# Reviewing antibody edits against a Spirosoma winged helix domain

The target is a winged helix-turn-helix domain-containing protein from Spirosoma, possibly one domain of it: MNASLKQITPSIVCLAATTLILAEGATSSLIVKQYLRNRGYLAYQSEISKWLLTVALQQGWAINDNGMFKVYYFPTLQTLPQ

The starting binder is an antibody Fv: VH: EVKLEESGGGLVQAGGSMKLSCVASGFTFRNSFMNWVRQSPEKGLEWVAEILSKSDGYATHYAESVKGRFSISRDDSRSTVYLQMNNLRAEDTGIYYCTRVSGLGGYKFDYWGQGTSVTVSS VL: DIVLTQSPASLAVSPGQRATISCRPSESVDDDGLYFMNWFQQKPGQPPKLLIYAASKLHSGVPARFTGSGSGTDFSLNIHPMEEDDIAMYFCQQTFSISYTFGGGTKLEIK

The two are predicted to dock like this:
Amino acid sequence: MNASLKQITPSIVCLAATTLILAEGATSSLIVKQYLRNRGYLAYQSEISKWLLTVALQQGWAINDNGMFKVYYFPTLQTLPQ
Amino acid sequence: EVKLEESGGGLVQAGGSMKLSCVASGFTFRNSFMNWVRQSPEKGLEWVAEILSKSDGYATHYAESVKGRFSISRDDSRSTVYLQMNNLRAEDTGIYYCTRVSGLGGYKFDYWGQGTSVTVSS
Amino acid sequence: DIVLTQSPASLAVSPGQRATISCRPSESVDDDGLYFMNWFQQKPGQPPKLLIYAASKLHSGVPARFTGSGSGTDFSLNIHPMEEDDIAMYFCQQTFSISYTFGGGTKLEIK
């Protein structure tokens, strides 16, 4: 039943992904999609995948892609003792 | 060095079909999003189609003007993206570029091939 | 579709001076600090080359005399100082929504 579903935006995807990374250490497009669908958003896989890529790159997140899954996480700051 | 090389263009009758290919090298093709963009004097640059990576489910999207007539596909083992064009119209005439979306910075079309020319005669 | 209106259609600039090209989307192409505007340069017989992404970020290998700015429905590309190598067509592109649309182009010439 999609009559009242909210539309996703890049900033909503950014907030959702940030929340999931803070809570779980990492996220994926499938996890973000389910998170948003559970909260009443009309979330399609291709849009989530596109916006997650854009969000990650503009926010400076790290991406690990093993050819089957993309995993998004905050990069570990490599603070050098100097 | 990133390289994209389109082929398969030429002259085709209206209502006909044609398949374009773009062979890629110099990057991890299976992780990239690939796109077709065409250019004509009348309409300028027009995005045509995209296909996402395997890890993103190979999702496809099309411009409204080509939806139902064109099909984008990819073969990661050959580092090749294809554009199957059916029921061609005169307005489909143009130079067809394949282009890559980079994994860095804002969904950017950072490398383009040289283009292949498609002429649809009436 | 989001329509991108570029102005001017043609611009002649003396070497060393500033060239400014405007791109106005029919609706906003940013969202709370996320930007979806790209700029391309195209010389005759060549494919487009990316200059600017995310409205203001310089693509690798592009000279610093190119700057992008703006937000919402008002974006610009600045070239300063103008050089002869910059004679080309320039296009904006939005990637906020499908179809990803391009501006009509601006021809930049030496005055």

In the starting design, the heavy-chain loops meet the target's helical residues S46, S49, K50 and L53, along with the strands and loop spanning D65 to K70. The light-chain loops cover the target's T9, P10 and S11 and its K50, W51, T54 and Q58.

Every structure and binding outcome here is computed, not measured. Numbering is sequential along each chain rather than following an antibody scheme. Each design is built on and compared with the parent sequence, meaning the best so far.

## Light-chain D31→H

For D31→H, the predicted effect on binding is unfavorable. In CDR-L1, D31 hydrogen-bonds to the target's T9 and S11, including the S11 backbone, and rests against P10. The histidine variant cannot be placed reliably. A compact carboxylate probably suits these hydroxyl and backbone donors better than a ring, and D31 stays.

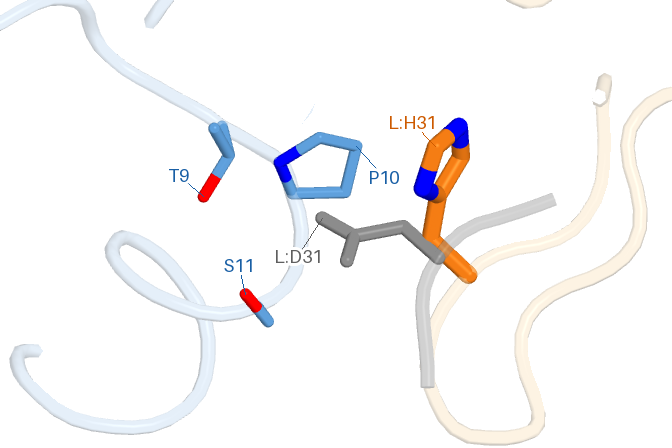
Light-chain D31→H beside target T9, P10 and S11, with the old side chain gray, the new one orange and the target blue. Each close-up shows one of several predicted models, with close polar atoms joined by dashes; the text goes by what most predictions agree on, which may be fewer bonds.

## Heavy-chain D56→E/K108→P

The thing to know about D56→E/K108→P is that it strengthens the predicted interaction. In CDR-H2, the longer E56 keeps the hydrogen bond to the target's S49 and reaches S29 and Q45, but gives up the salt bridge to K70. In CDR-H3, P108 lies against the target's L57, where lysine had no lasting contact.

Heavy-chain N31 also gains hydrogen bonds to the target's D65 and K70, while heavy-chain S53 and S55 lose theirs to K70. Neither edit can be credited alone, and both enter the parent sequence.

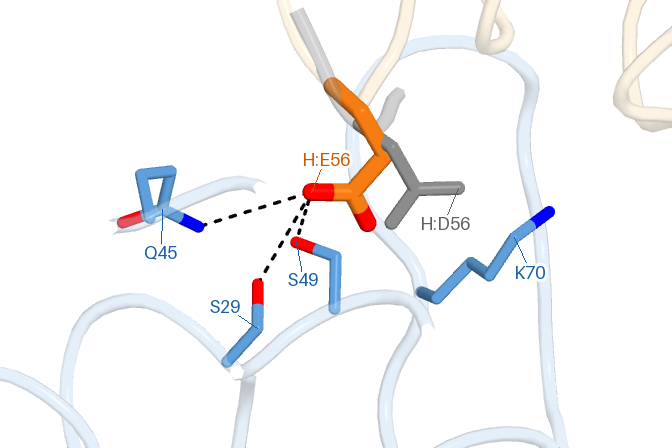
Heavy-chain D56→E with target S29, Q45, S49 and K70.

## Light-chain Y35→Q

Per the model, binding after Y35→Q moves downward. The backbone hydrogen bond from this CDR-L1 position to the target's Q58 survives. However, light-chain L34 leaves the target's V55 and Q58 for S11, and light-chain F36 loses W51. The tyrosine may help position its neighbors, and it is retained.

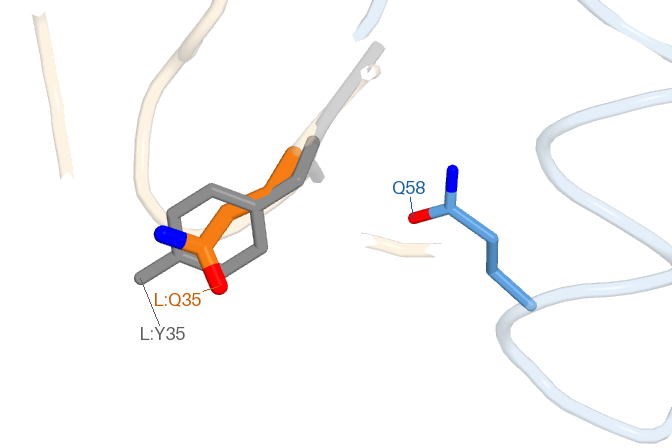
Light-chain Y35→Q with target Q58.

## Heavy-chain Y107→K / light-chain Y35→F

Modeled together, Y107→K/Y35→F appear to impair binding. In the parent sequence, Y107 of CDR-H3 leans on the target's L57 and hydrogen-bonds to Q58; lysine sustains neither contact. Light-chain F35 keeps the backbone bond to Q58. Losing a ring against leucine is a plausible cost, though the edits are not separated. Both are dropped.

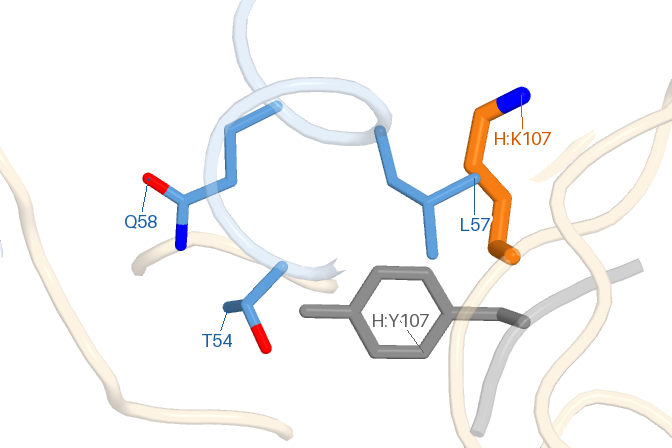
Heavy-chain Y107→K with target T54, L57 and Q58.

## Light-chain Y35→H

The computed call on Y35→H is unfavorable. The backbone bond to the target's Q58 again persists, while light-chain L34 loses the target's V55 and heavy-chain contacts with S29 and K70 thin out. Y35 stays. Its side chain seems to matter indirectly, and a smaller polar ring does not stand in for it.

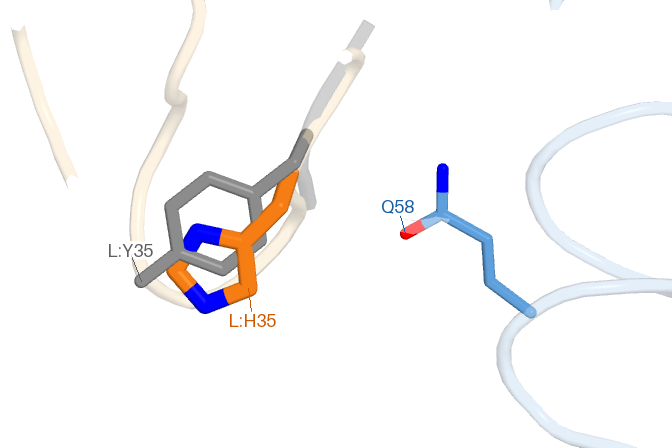
Light-chain Y35→H with target Q58.

## Light-chain F36→N

F36→N is predicted to weaken the interaction greatly. In CDR-L1, F36 sits against the target's P10, W51 and T54, and with asparagine no dependable binding arrangement emerges. A small amide is likely a poor cover for this largely nonpolar patch. The parent sequence keeps F36.

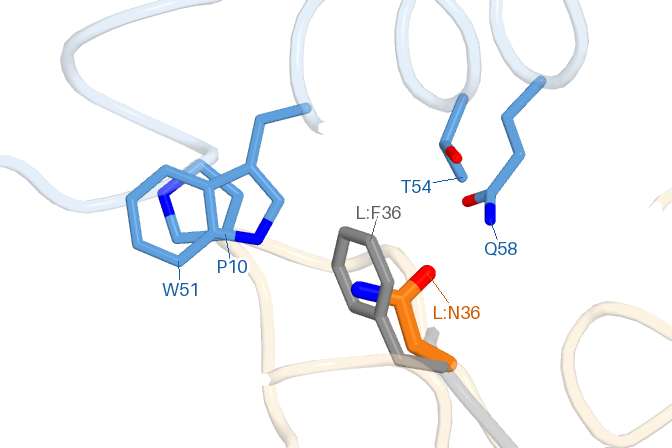
Light-chain F36→N laid onto the parent's pose, with target P10, W51, T54 and Q58.

## Light-chain Y35→Q/F36→P

After Y35→Q/F36→P, modeled binding moves sharply downward. The placement becomes too uncertain to say what replaces the former contacts with the target's Q58, P10, W51 and T54. Since Y35→Q alone costs less, proline probably adds to the damage by removing the aromatic ring and constraining the loop. Neither edit is kept.

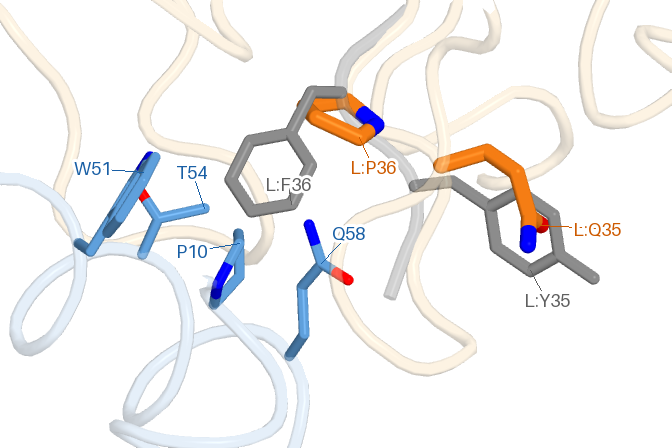
Light-chain Y35→Q/F36→P laid onto the parent's pose, with target P10, W51, T54 and Q58.

## Heavy-chain L104→N

What is modeled here is L104→N, and it appears to enhance binding. The CDR-H3 leucine only grazes the target's I63, whereas asparagine hydrogen-bonds to that residue's backbone. An amide may make better use of this strand, even though light-chain Y100 loses a hydrogen bond to the target's K50. N104 joins the parent sequence.

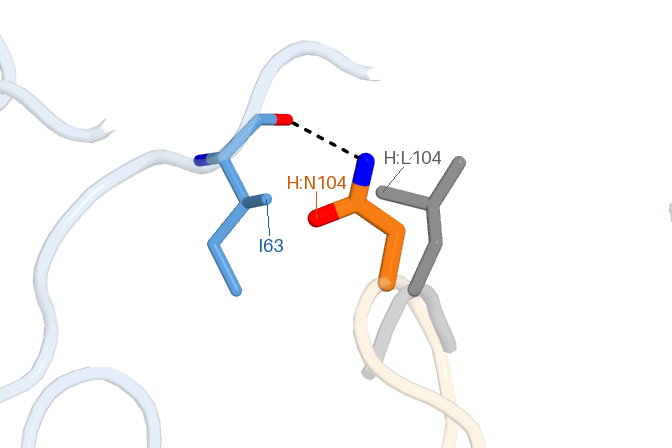
Heavy-chain L104→N with target I63.

## Heavy-chain L52→N / light-chain F36→S/I98→Y

Evaluated together, L52→N/F36→S/I98→Y receive a strongly unfavorable prediction. Beforehand, heavy-chain L52 rests on the target's K50, light-chain I98 brushes it, and light-chain F36 covers the P10 patch. The variant has no trustworthy placement. The result resembles the earlier F36 replacements, but any of these edits could contribute, and all are discarded.

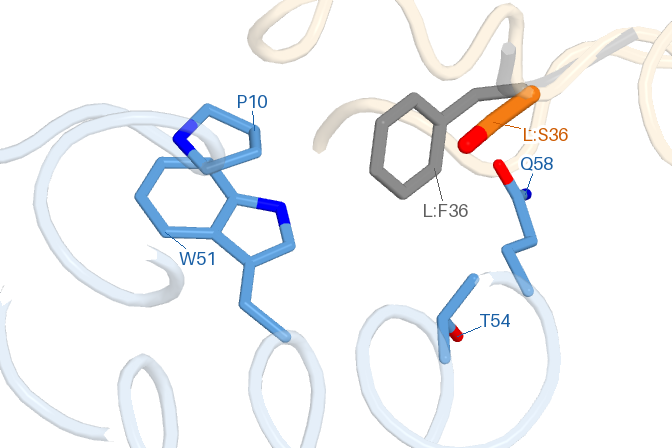
Light-chain F36→S laid onto the parent's pose, with target P10, W51, T54 and Q58.

## Heavy-chain S102→G

The thing to know about S102→G is that it weakens the computed interaction. This CDR-H3 serine just reaches the target's L57, and glycine is similarly marginal at L53 and L57. The contacts do not explain the decline, though added loop flexibility might. S102 remains.

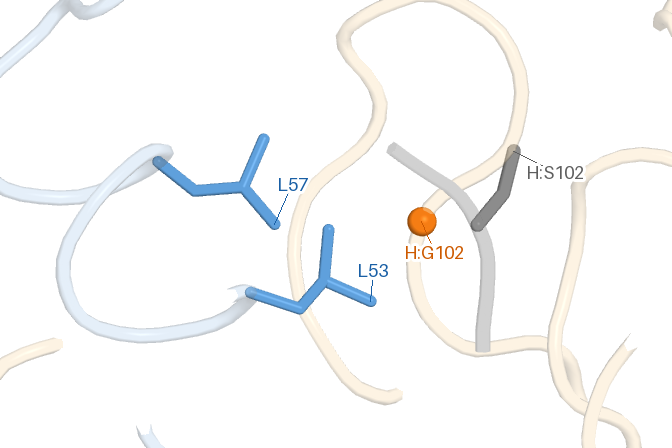
Heavy-chain S102→G with target L53 and L57.

## Heavy-chain R30→Y/L52→I/A59→K

Per the model, binding after R30→Y/L52→I/A59→K falls steeply. In CDR-H1, Y30 gains contact with the target's D65 and G67, including a hydrogen bond to the D65 backbone, where arginine had no stable partner. In CDR-H2, I52 loses the target's K50, and K59 stays as peripheral to S46 as alanine was.

The whole binder shifts, and heavy-chain E50 loses its salt bridge to the target's K50. That disruption may outweigh the new contacts. The parent sequence is unchanged.

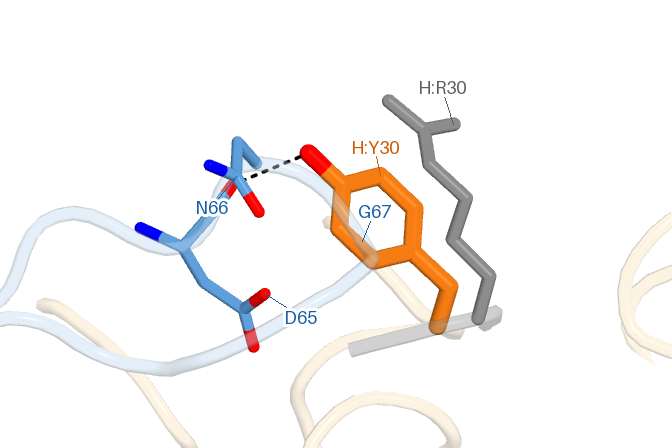
Heavy-chain R30→Y with target D65, N66 and G67.

## Light-chain F96→Y

When F96→Y is modeled, it appears to enhance binding. This CDR-L3 position keeps its contact with the target's P10 and its backbone hydrogen bond to W51, and tyrosine now also lies against W51. Fuller coverage of the tryptophan is the likely benefit, since the hydroxyl shows no new hydrogen bond. Y96 is carried forward.

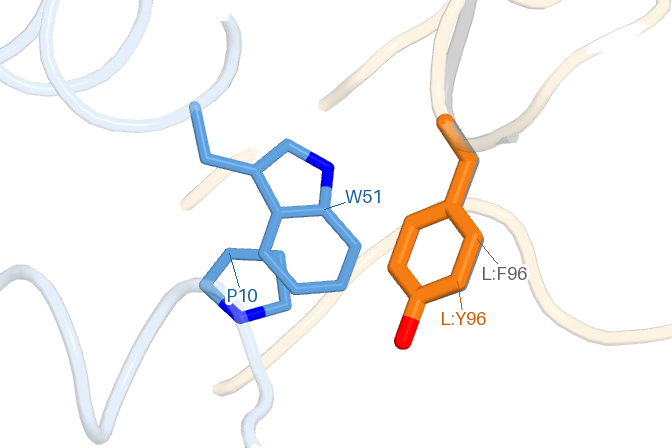
Light-chain F96→Y with target P10 and W51.

## Heavy-chain S55→D/E56→D / light-chain T95→N

The predicted call on S55→D/E56→D/T95→N is favorable. Heavy-chain D55 trades serine's hydrogen bond to the target's D65 for a salt bridge and a backbone hydrogen bond to K70. Heavy-chain D56, back to its starting identity, restores its own K70 salt bridge while holding S29 and S49. Light-chain N95 skims the target's T54, which threonine did not consistently reach.

Heavy-chain R30 now pairs with the target's D65, while heavy-chain N104 loses its bond to I63. Acidic side chains around K70 plausibly drive the gain, although no edit is isolated. All three enter the parent sequence.

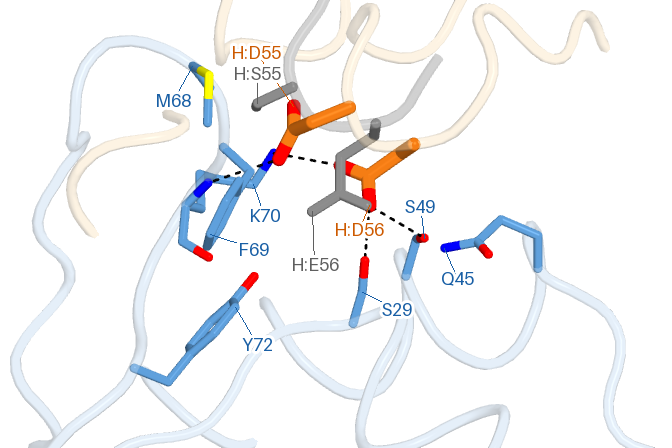
Heavy-chain S55→D/E56→D with target S29, Q45, S49, M68, F69, K70 and Y72.

## Heavy-chain D56→S

D56→S greatly weakens the predicted interaction. Serine keeps the hydrogen bond to the target's S49 but loses the one to S29 and the K70 salt bridge. Glutamate served in an earlier parent without that bridge, so the carboxylate's reach and hydrogen bonding probably matter alongside its charge. D56 stays.

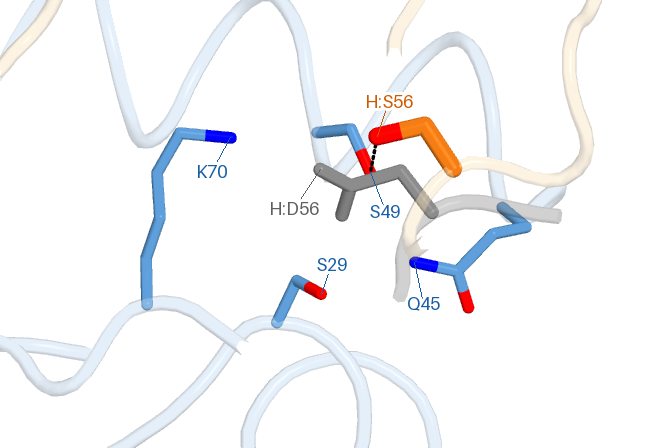
Heavy-chain D56→S with target S29, Q45, S49 and K70.

## Heavy-chain S53→G/D56→S / light-chain D31→R

After S53→G/D56→S/D31→R, computed binding moves far downward. Heavy-chain G53 loses serine's hydrogen bond to the target's K70, and heavy-chain S56 again holds only S49. Light-chain R31 touches the target's P10 but loses the bonds to T9 and S11, with light-chain D32 picking up S11. D56→S is already very costly alone, so the other edits' shares are unclear. None is kept.

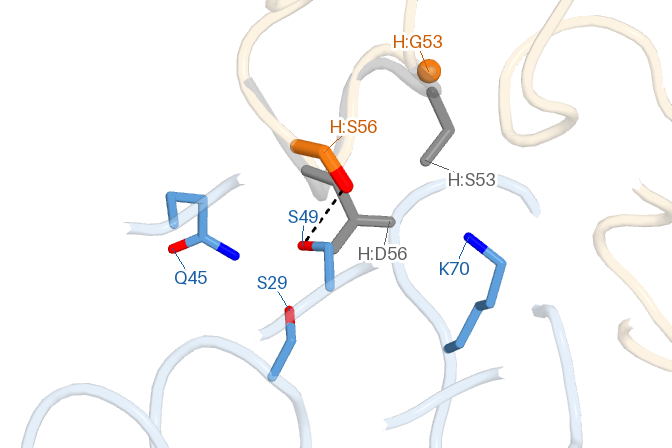
Heavy-chain S53→G/D56→S with target S29, Q45, S49 and K70.

## Heavy-chain G105→A / light-chain F36→M/S97→N

The modeled combination G105→A/F36→M/S97→N appears to impair binding. Heavy-chain A105 remains at the fringe of the target's L57 and I63, adding slight contact with L53. Light-chain N97, like serine, only brushes the target's K50. Light-chain M36 preserves the contacts with P10, W51 and T54, suggesting that nonpolar bulk can hold the arrangement together. The contacts leave the decline unexplained, and the edits are dropped.

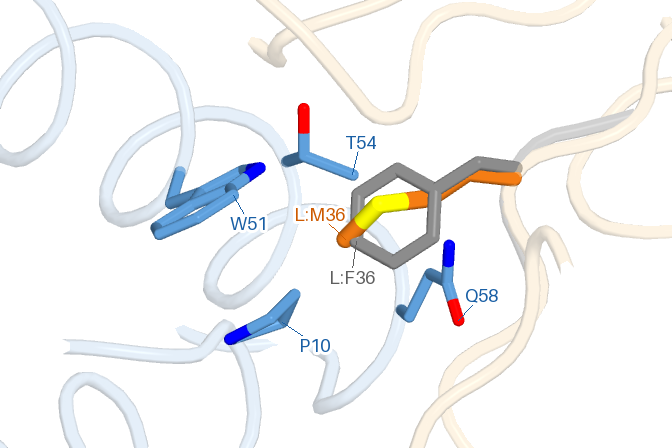
Light-chain F36→M with target P10, W51, T54 and Q58.

## The resulting design and what the target wants

The best design carries heavy-chain S55→D/L104→N/K108→P and light-chain T95→N/F96→Y. It has a confidently modeled interface and is predicted to bind far better than the start.

Its sequence is: VH: EVKLEESGGGLVQAGGSMKLSCVASGFTFRNSFMNWVRQSPEKGLEWVAEILSKDDGYATHYAESVKGRFSISRDDSRSTVYLQMNNLRAEDTGIYYCTRVSGNGGYPFDYWGQGTSVTVSS VL: DIVLTQSPASLAVSPGQRATISCRPSESVDDDGLYFMNWFQQKPGQPPKLLIYAASKLHSGVPARFTGSGSGTDFSLNIHPMEEDDIAMYFCQQNYSISYTFGGGTKLEIK

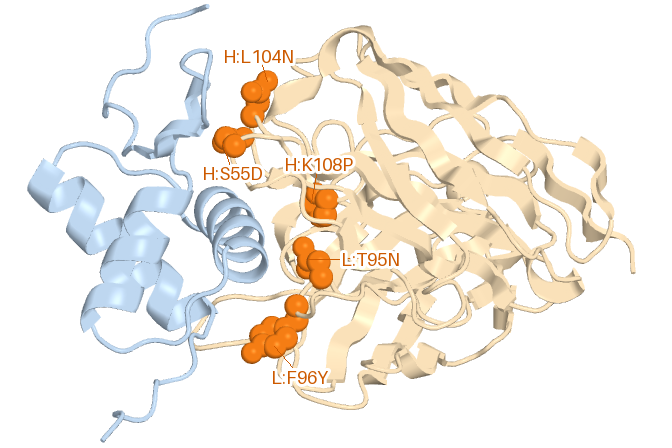
The final complex, with the target pale blue, the binder pale orange and side chains that differ from the start as orange spheres.

On the light chain, the predictions favor aromatic cover for the target's P10, W51 and T54, supplied by F36 and Y96. They also favor D31 against the target's T9 and S11, and tyrosine at position 35, whose backbone meets Q58.

On the heavy chain, they favor carboxylates at positions 55 and 56 around the target's K70, with D56 also bonding to S29 and S49. N104 is preferred to leucine, although its bond to the target's I63 does not persist. Less directly tested are heavy-chain E50 and L52 at the target's K50, R30 and N31 at D65, and Y107 at L57.

The predictions argue most strongly against shrinking heavy-chain D56 to serine or putting a small polar residue at light-chain 36. They also disfavor histidine at light-chain 31, glutamine or histidine at light-chain 35, and glycine at heavy-chain 102.